# Substitutions in a minibinder against a DUF6883 domain-containing protein

Target sequence: MKIPNNNLSFVADNKITEYLLSDIHEIGKHKADFFKRFGFDLSDVETFKYSLIQHSIDRDIEETKDSDFGIKYELKCEIKTPDDRNPCIVTVWIVENGQEEPKLVTAYPAK

Starting binder sequence: HLSRKQRKKAKKFSKRMFKKYKKAQGGEKLKNNVVILDRKLLLEFLAAVAKEFGLKSLDSEVDILMLKDMHEIDISEDDMKSLVRALVRKHQ

Predicted structure:
């Protein structure tokens, strides 16, 4: 089963620049270290954004969770990376109350 | 710079706190040992760090960790250990 409206999946630029590829954010910098090893970089935010959106299109729902802000979906596994190693990750998306589009919450390596 | 004693204390504290949040969040459902902290839980965590290490309030760190429009943060056990060490180094 795929997440609903995944043709509308959205990734905010600041989620990438200030968190997932940030060298400064105390939690995000560890994610940045991981993603950069597979070829993502701040000089090309669009490539990372595209890979994350494609993950939301290609991967099945692993888990669905209610929250105060909407319905969260966890997707697993392989993300397309520039170096073609395509590691297993988790992406988390939310469809906020009253909205249609899935918005990226976070991404992190699967174990 | 943190001493060896401080690093060991931070590791032990972080493991204890991670287990606490893991248990509260269903324990067995965990994928890859990641817990979720909303703003309220993050403030609670930072208060616990401040108390454990004798620091002044760490409430200002919430807005550095929680970006605008970000409702929660996912933290692995290793991330929590790294964060605790960074907070102690910065605020001691």
């Amino acid at each position: 089963m795929k997440i609903p409206n995944n043709n509308l999946s959205f990734v905010a630029d600041n989620k990438i620049t200030e968190y997932l590829l940030s060298d400064i954010h105390e939690i995000g910098k560890h994610k940045a270290d991981f993603f950069k090893r597979f070829g993502f970089d701040l000089s090309d935010v669009e490539t990372f954004k595209y890979s994350l959106i494609q993950h939301s299109i290609d991967r099945d729902i692993e888990e669905t969770k209610d929250s105060d802000f909407g319905i969260k979906y966890e997707l697993k596994c392989e993300i397309k990376t520039p170096d073609d190693r395509n590691p297993c990750i988790v992406t988390v998306w939310i469809v906020e109350n009253g909205q249609e589009e899935p918005k990226l919450v976070t991404a992190y390596p699967a174990k | 710079h943190l001493s060896r004693k401080q690093r060991k204390k931070a590791k032990k504290f972080s493991k204890r706190m991670f287990k606490k949040y893991k248990k509260a969040q269903g324990g067995e459902k965990l994928k890859n040992n990641v817990v979720i902290l909303d703003r309220k839980l993050l403030l609670e965590f930072l208060a616990a760090v401040a108390k454990e290490f004798g620091l002044k309030s760490l409430d200002s760190e919430v807005d550095i960790l929680m970006l605008k429009d970000m409702h929660e943060i996912d933290i692995s056990e290793d991330d929590m250990k790294s964060l605790v060490r960074a907070l102690v180094r910065k605020h001691q």

The target is a DUF6883 domain-containing protein, or possibly one domain of it, and the binder is a 92-residue minibinder. One part of the site is built from helices and a loop, and includes target E18, Y19, H25, E26, I27, H30 and K31. The other lies mostly on strands, and includes target K72, V92, V105, T106 and Y108.

The starting binder meets this surface mainly through residues 65 to 74, which run from helix 3 through a loop into strand 2, and through one face of helix 4. Below, target residues are always labelled as such, and all others belong to the binder. All structures and outcomes here are computed, and none has been measured in an experiment.

## Trial 1: L65F/L67G

Computed against the starting design, L65F/L67G is strongly negative for binding. Before the change, L65 in helix 3 makes a backbone hydrogen bond to target H25, and L67 in the following loop rests against target E18 and H25. Afterwards the binder cannot be placed reliably on the target. Glycine removes a packing side chain and loosens the loop, while phenylalanine adds bulk, and either could be responsible. The starting design remains the running best.

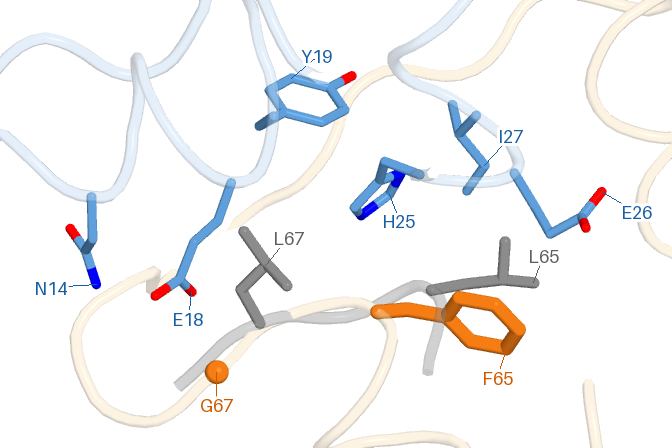
L65F/L67G near target E18, Y19, H25 and I27, with old side chains in gray, new ones in orange and target residues in blue. Throughout, dashed lines are the polar contacts of just the one model drawn; the text counts only contacts that most of the models share.

## Trial 2: D79E

On this prediction, D79E would make binding much stronger. In helix 4, D79 touches only target I27. Glutamate keeps that contact, adds packing against target H30 and forms a salt bridge with target K31. Elsewhere, L65 and I75 also settle against target I27. Since the charge is unchanged, the likely explanation is reach: one more methylene lets the carboxylate meet the lysine. D79E is carried forward.

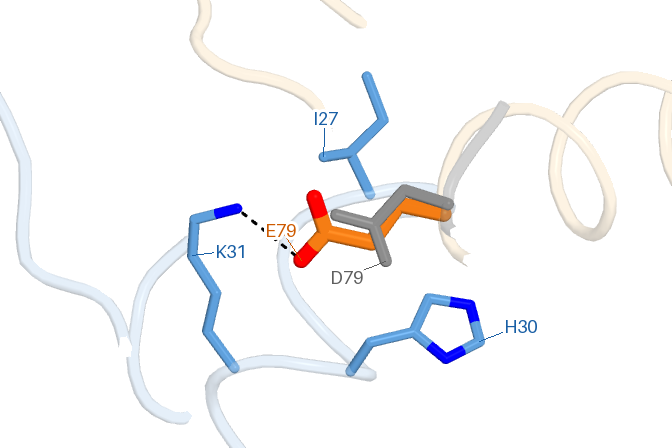
D79E with target I27, H30 and K31.

## Trial 3: D74T/S82T

Against the running best, D74T/S82T likely ties on predicted binding. D74 in strand 2 has a salt bridge to target K31, a hydrogen bond to target T106, and packing against target T106 and Y108. Threonine retains only the target Y108 contact, and makes a backbone hydrogen bond to target K31. In helix 4, T82 touches and hydrogen-bonds to target H30 just as serine does.

N32 gains a hydrogen bond to target K76, while I73 leaves target Y19 and E79 leaves target I27. The gains and losses may cancel, and neither substitution is kept.

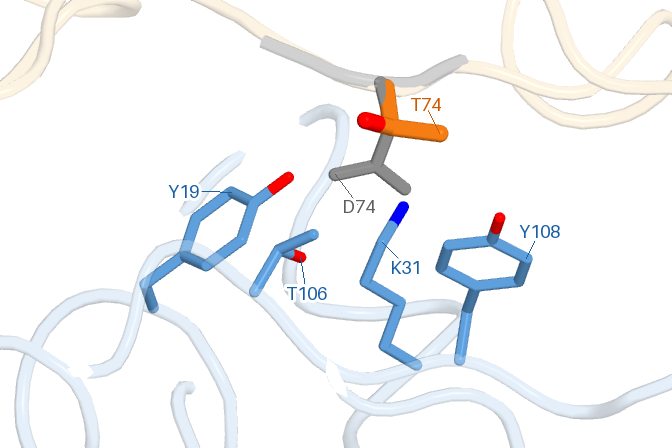
D74T with target Y19, K31, T106 and Y108.

## Trial 4: N32I

The computed effect of N32I, relative to the running best, is strongly negative for binding. N32 sits in a loop and lies against target Y108. With isoleucine there is no dependable model of the complex, so its contacts cannot be read. A branched, nonpolar side chain may suit neither the loop's shape nor the nearby charges of target E74 and K76. Asparagine stays.

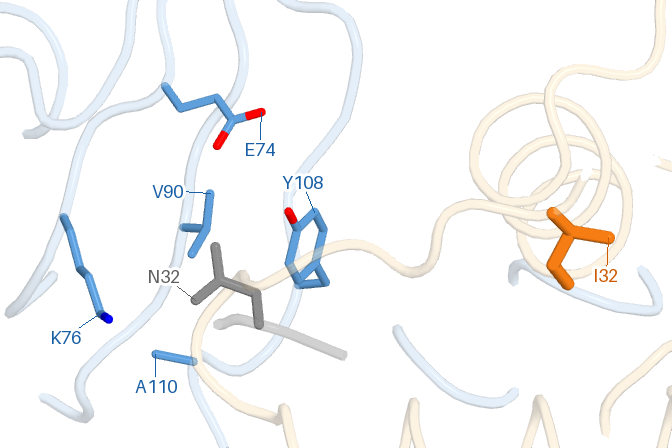
N32I laid onto the earlier design's pose, with target E74, K76, V90 and Y108.

## Trial 5: N32W

N32W is predicted to make binding much weaker than in the running best. Tryptophan could in principle extend asparagine's contact with target Y108, but the variant finds no convincing placement. Two larger hydrophobic residues of different shapes both do badly here, which suggests that the position needs something small and polar. N32 is again retained.

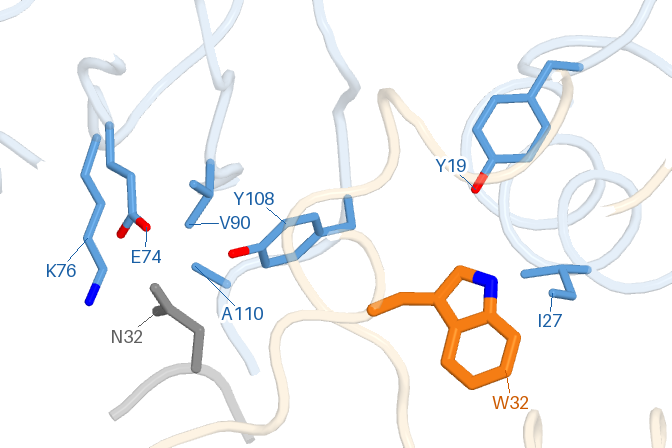
N32W laid onto the earlier design's pose, with target residues including E74, K76, V90 and Y108.

## Trial 6: L83P

Against the running best, L83P is expected to lose heavily on binding. L83 in helix 4 leans on target E26 and I27, whereas the proline variant has no trustworthy bound arrangement. Proline lacks the backbone NH that a helix uses for hydrogen bonding, so it probably distorts the face that also carries E79 and S82, besides removing the leucine's packing. Leucine stays.

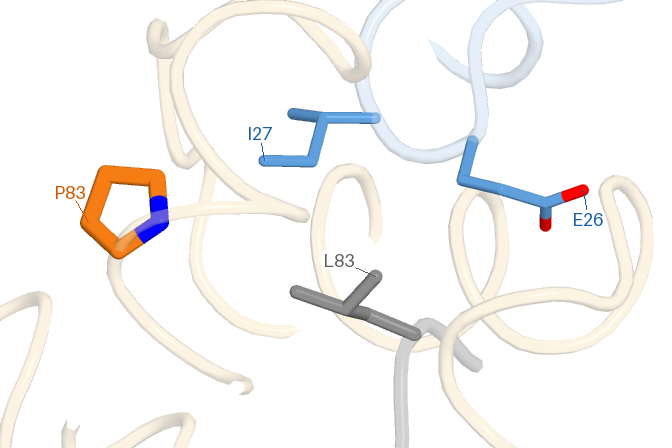
L83P laid onto the earlier design's pose, with target E26 and I27.

## Trial 7: D74L/E79R

Computed against the running best, D74L/E79R is sharply negative for binding. D74 and E79 both form salt bridges with target K31. The pair of substitutions removes both acids and puts a positive charge where one of them met the lysine, and the binder's position becomes uncertain. Lost charge complementarity is a plausible cause, though this trial cannot apportion the damage. Both substitutions are dropped.

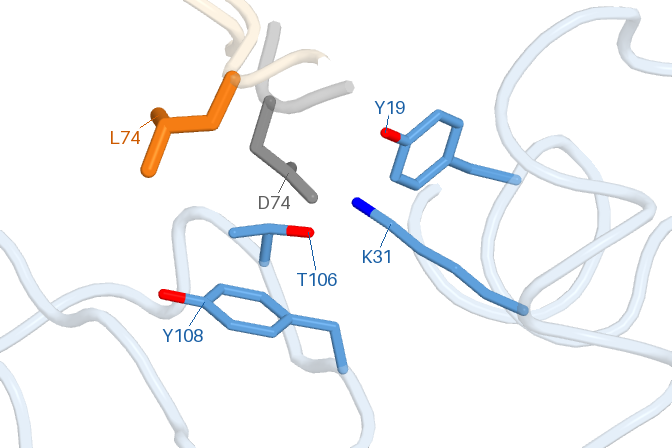
D74L with target Y19, K31, T106 and Y108.

## Trial 8: D74H

On this prediction, D74H would make binding stronger. Histidine gives up aspartate's salt bridge to target K31 and its hydrogen bond to target T106. It makes a backbone hydrogen bond to target K31, still packs against target T106 and Y108, and now reaches target V92.

The gain comes despite lost packing between I73 and target Y19, E79 and target I27, and L83 and target E26. Threonine makes the same backbone bond in trial 3 without a net gain, so the ring's wider coverage of the target's strands is the likelier benefit. D74H joins D79E in the running best.

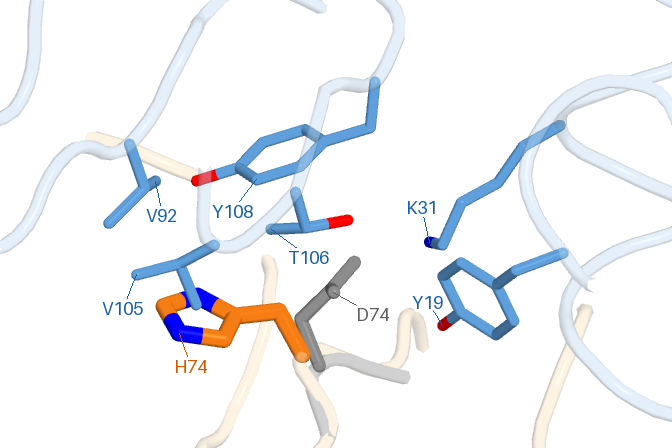
D74H with target K31, V92, T106 and Y108.

## Trial 9: H74Y

Against the running best, H74Y likely ties on modelled binding. Tyrosine preserves histidine's contacts, and adds a hydrogen bond to target K72 and packing against target V105. However, binder E72 loses its own contact with target V105, so part of the apparent gain is an exchange. Either ring seems to serve at this position, and histidine is kept.

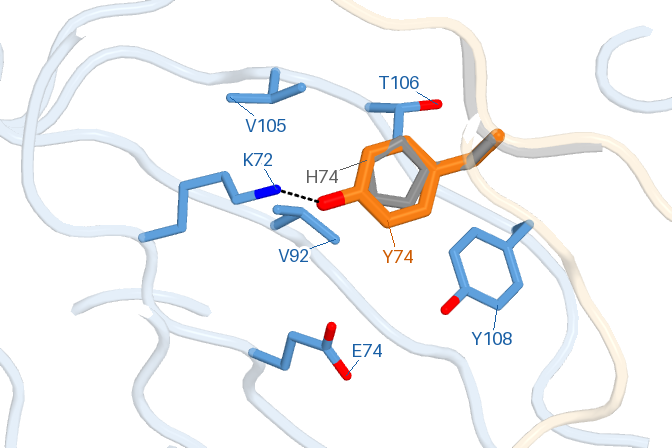
H74Y with target K72, V92, V105, T106 and Y108.

## Trial 10: L42M/D78Y

Compared with the running best, L42M/D78Y is computed to be positive for binding. Neither original residue has a lasting contact with the target. M42 in helix 2 only grazes target I27, while Y78 in helix 4 packs against target H30, and E79 regains its contact with target I27.

An aromatic ring offers a histidine a broad surface to rest on, which makes Y78 the more obvious explanation, but neither substitution is tested alone. Both are carried forward.

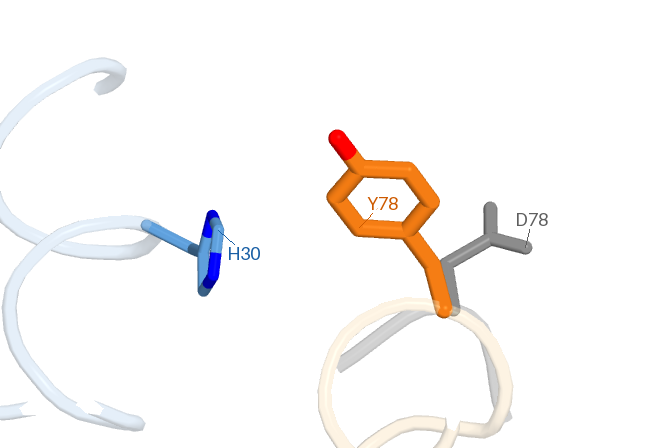
D78Y with target H30.

## Trial 11: E52A

As modelled, E52A would leave binding about the same. Position 52 lies in helix 2, and neither glutamate nor alanine holds a contact with the target. Alanine suits a helix, and the lost charge appears to matter little to the interface. The running best is unchanged.

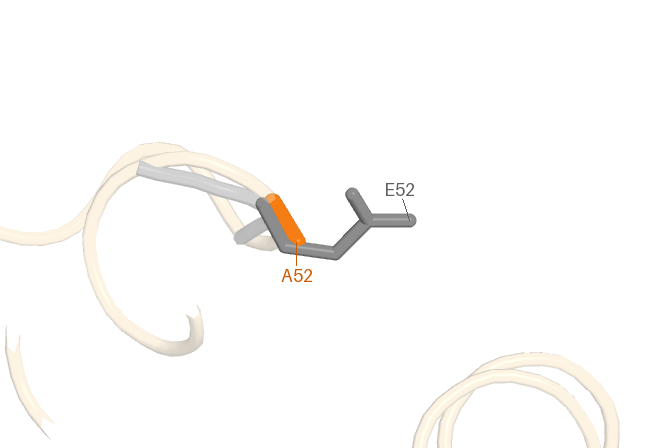
E52A, with no target residue close enough to be drawn.

## Trial 12: K20E

K20E is expected to tie with the running best on binding. This helix 1 position stays clear of the target as either lysine or glutamate, which probably explains why even a charge reversal has so little effect. The substitution is not kept.

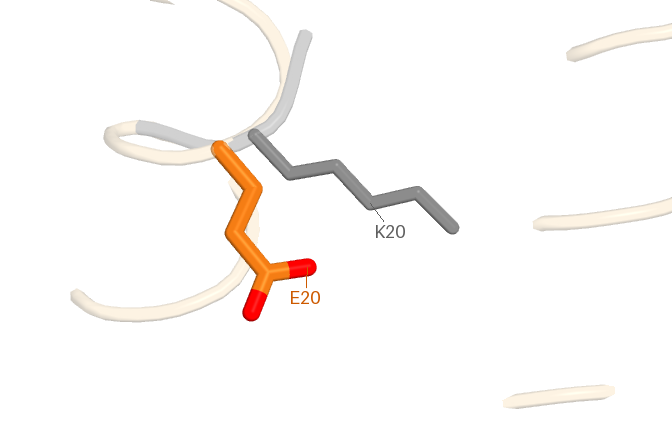
K20E, with no target residue near enough to appear.

## Trial 13: L30F

Computed against the running best, L30F is flat for binding. Leucine in this loop just brushes target K65, and phenylalanine does no more. Nearby, N32 loses its packing against target Y108 at no evident cost. Position 30 seems too peripheral for the larger side chain to be useful, and leucine stays.

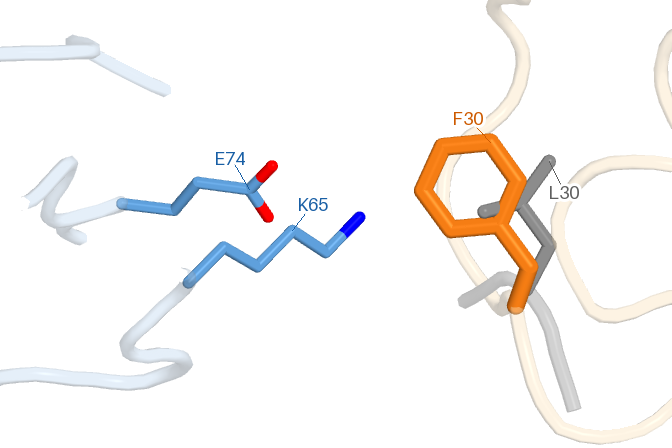
L30F with target K65 and E74.

## Trial 14: I36V/S82R

On this prediction, I36V/S82R would make little difference to binding. I36 in strand 1 has only glancing contact with target K65 and K72, which the shorter valine gives up. R82 still lies against target H30 but lacks serine's hydrogen bond to it. That bond therefore looks dispensable, although the substitutions could be offsetting each other. Neither is carried forward.

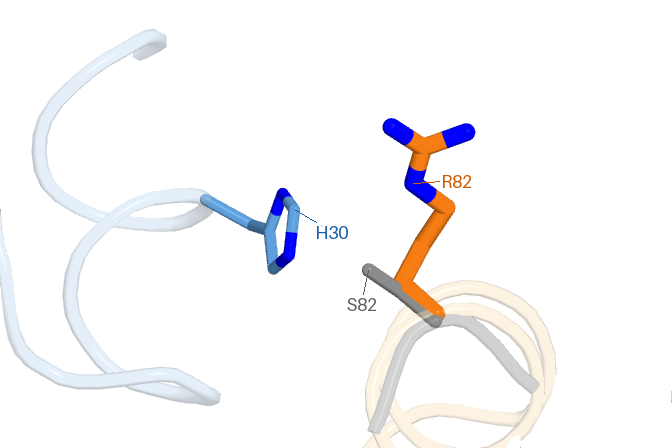
S82R with target H30.

## Trial 15: A86K

Against the running best, A86K likely comes out level on predicted binding. A86 in helix 4 touches target E26. Lysine keeps that contact and adds a salt bridge to it, and L83 also returns to target E26. The extra contacts bring no clear benefit, perhaps because pairing the charges barely repays the cost of displacing water and ordering a flexible side chain. Alanine stays.

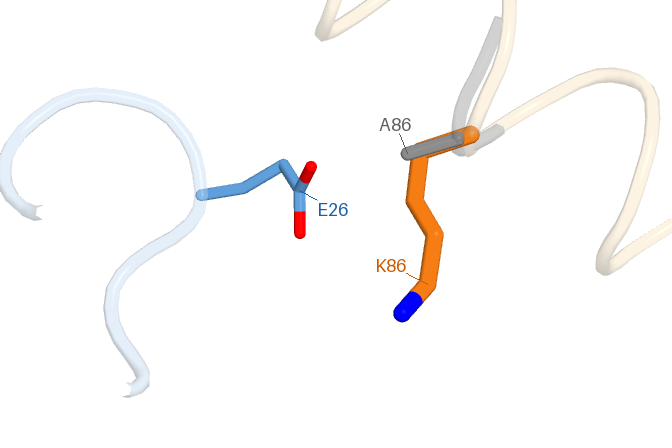
A86K with target E26.

## Trial 16: E79R

The computed outcome of E79R against the running best is strongly negative for binding. Glutamate packs against target I27 and H30 and pairs with target K31, while arginine keeps only the contact with target H30. The disruption also spreads: N32 loses a hydrogen bond to target K76, H74 its backbone bond to target K31, and Y78 its packing against target H30.

Repulsion between arginine and target K31 is the likely cause. E79R could thus account for the result of trial 7, leaving the effect of D74L unknown. Glutamate is retained.

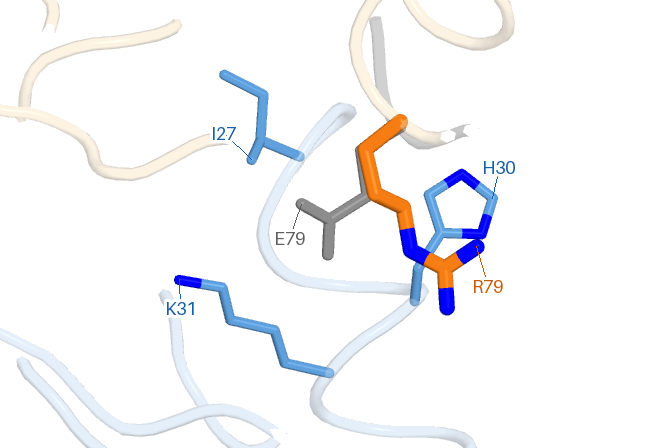
E79R with target I27, H30 and K31.

## Trial 17: I75E

I75E is predicted to make binding weaker than in the running best. Both isoleucine and glutamate at this strand 2 position lie against target I27, so the contacts alone do not explain the drop. It probably reflects the cost of holding a carboxylate against a hydrophobic side chain. Isoleucine stays.

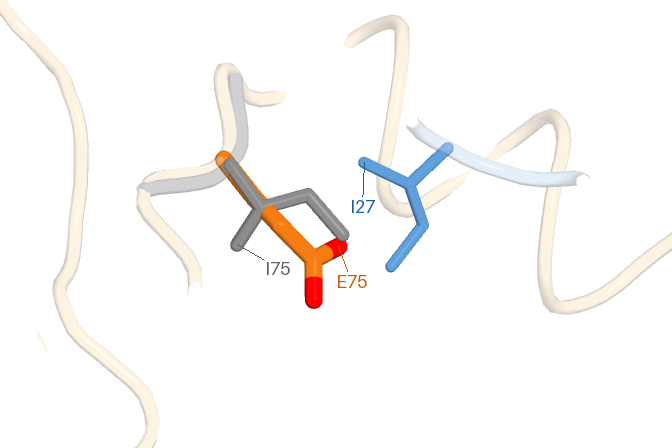
I75E with target I27.

## The overall best: L42M/D74H/D78Y/D79E

The best design combines the substitutions of trials 2, 8 and 10. Its predicted binding is far better than that of the starting design, and its interface is modelled with confidence.

Final binder sequence: HLSRKQRKKAKKFSKRMFKKYKKAQGGEKLKNNVVILDRKLMLEFLAAVAKEFGLKSLDSEVDILMLKDMHEIHISEYEMKSLVRALVRKHQ

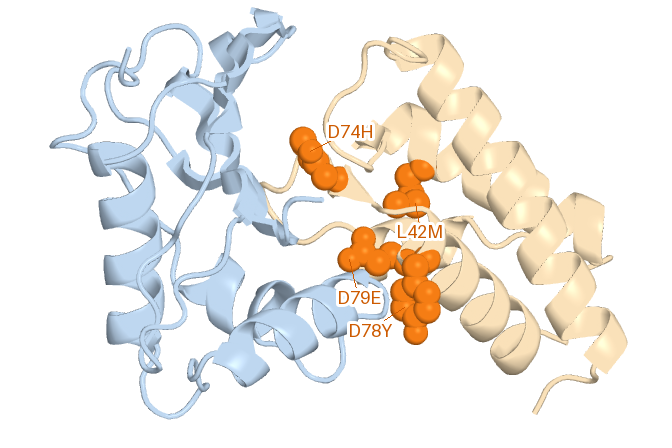
The whole final complex, with the target in pale blue, the binder in pale orange and the L42M/D74H/D78Y/D79E side chains as orange spheres.

## What this target wants from a binder

Around target I27, H30 and K31, the predictions favor hydrophobic packing beside an acid of sufficient length. L65, I73, I75 and L83 gather on target I27, and glutamate at 79 reaches target K31 where aspartate does not. Tyrosine at 78, against target H30, is favored in combination with methionine at 42.

On the target's strands, they favor a ring at 74, either histidine or tyrosine, to cover target V92, T106 and Y108. They also favor the small polar N32, which in the final model hydrogen-bonds to target E74 and K76. The substitutions tried at 20, 30, 36, 52, 82 and 86 make little predicted difference.

The predictions argue against arginine at 79, an acid at 75, large hydrophobic residues at 32, proline at 83 within helix 4, and replacing L65 and L67 together with phenylalanine and glycine.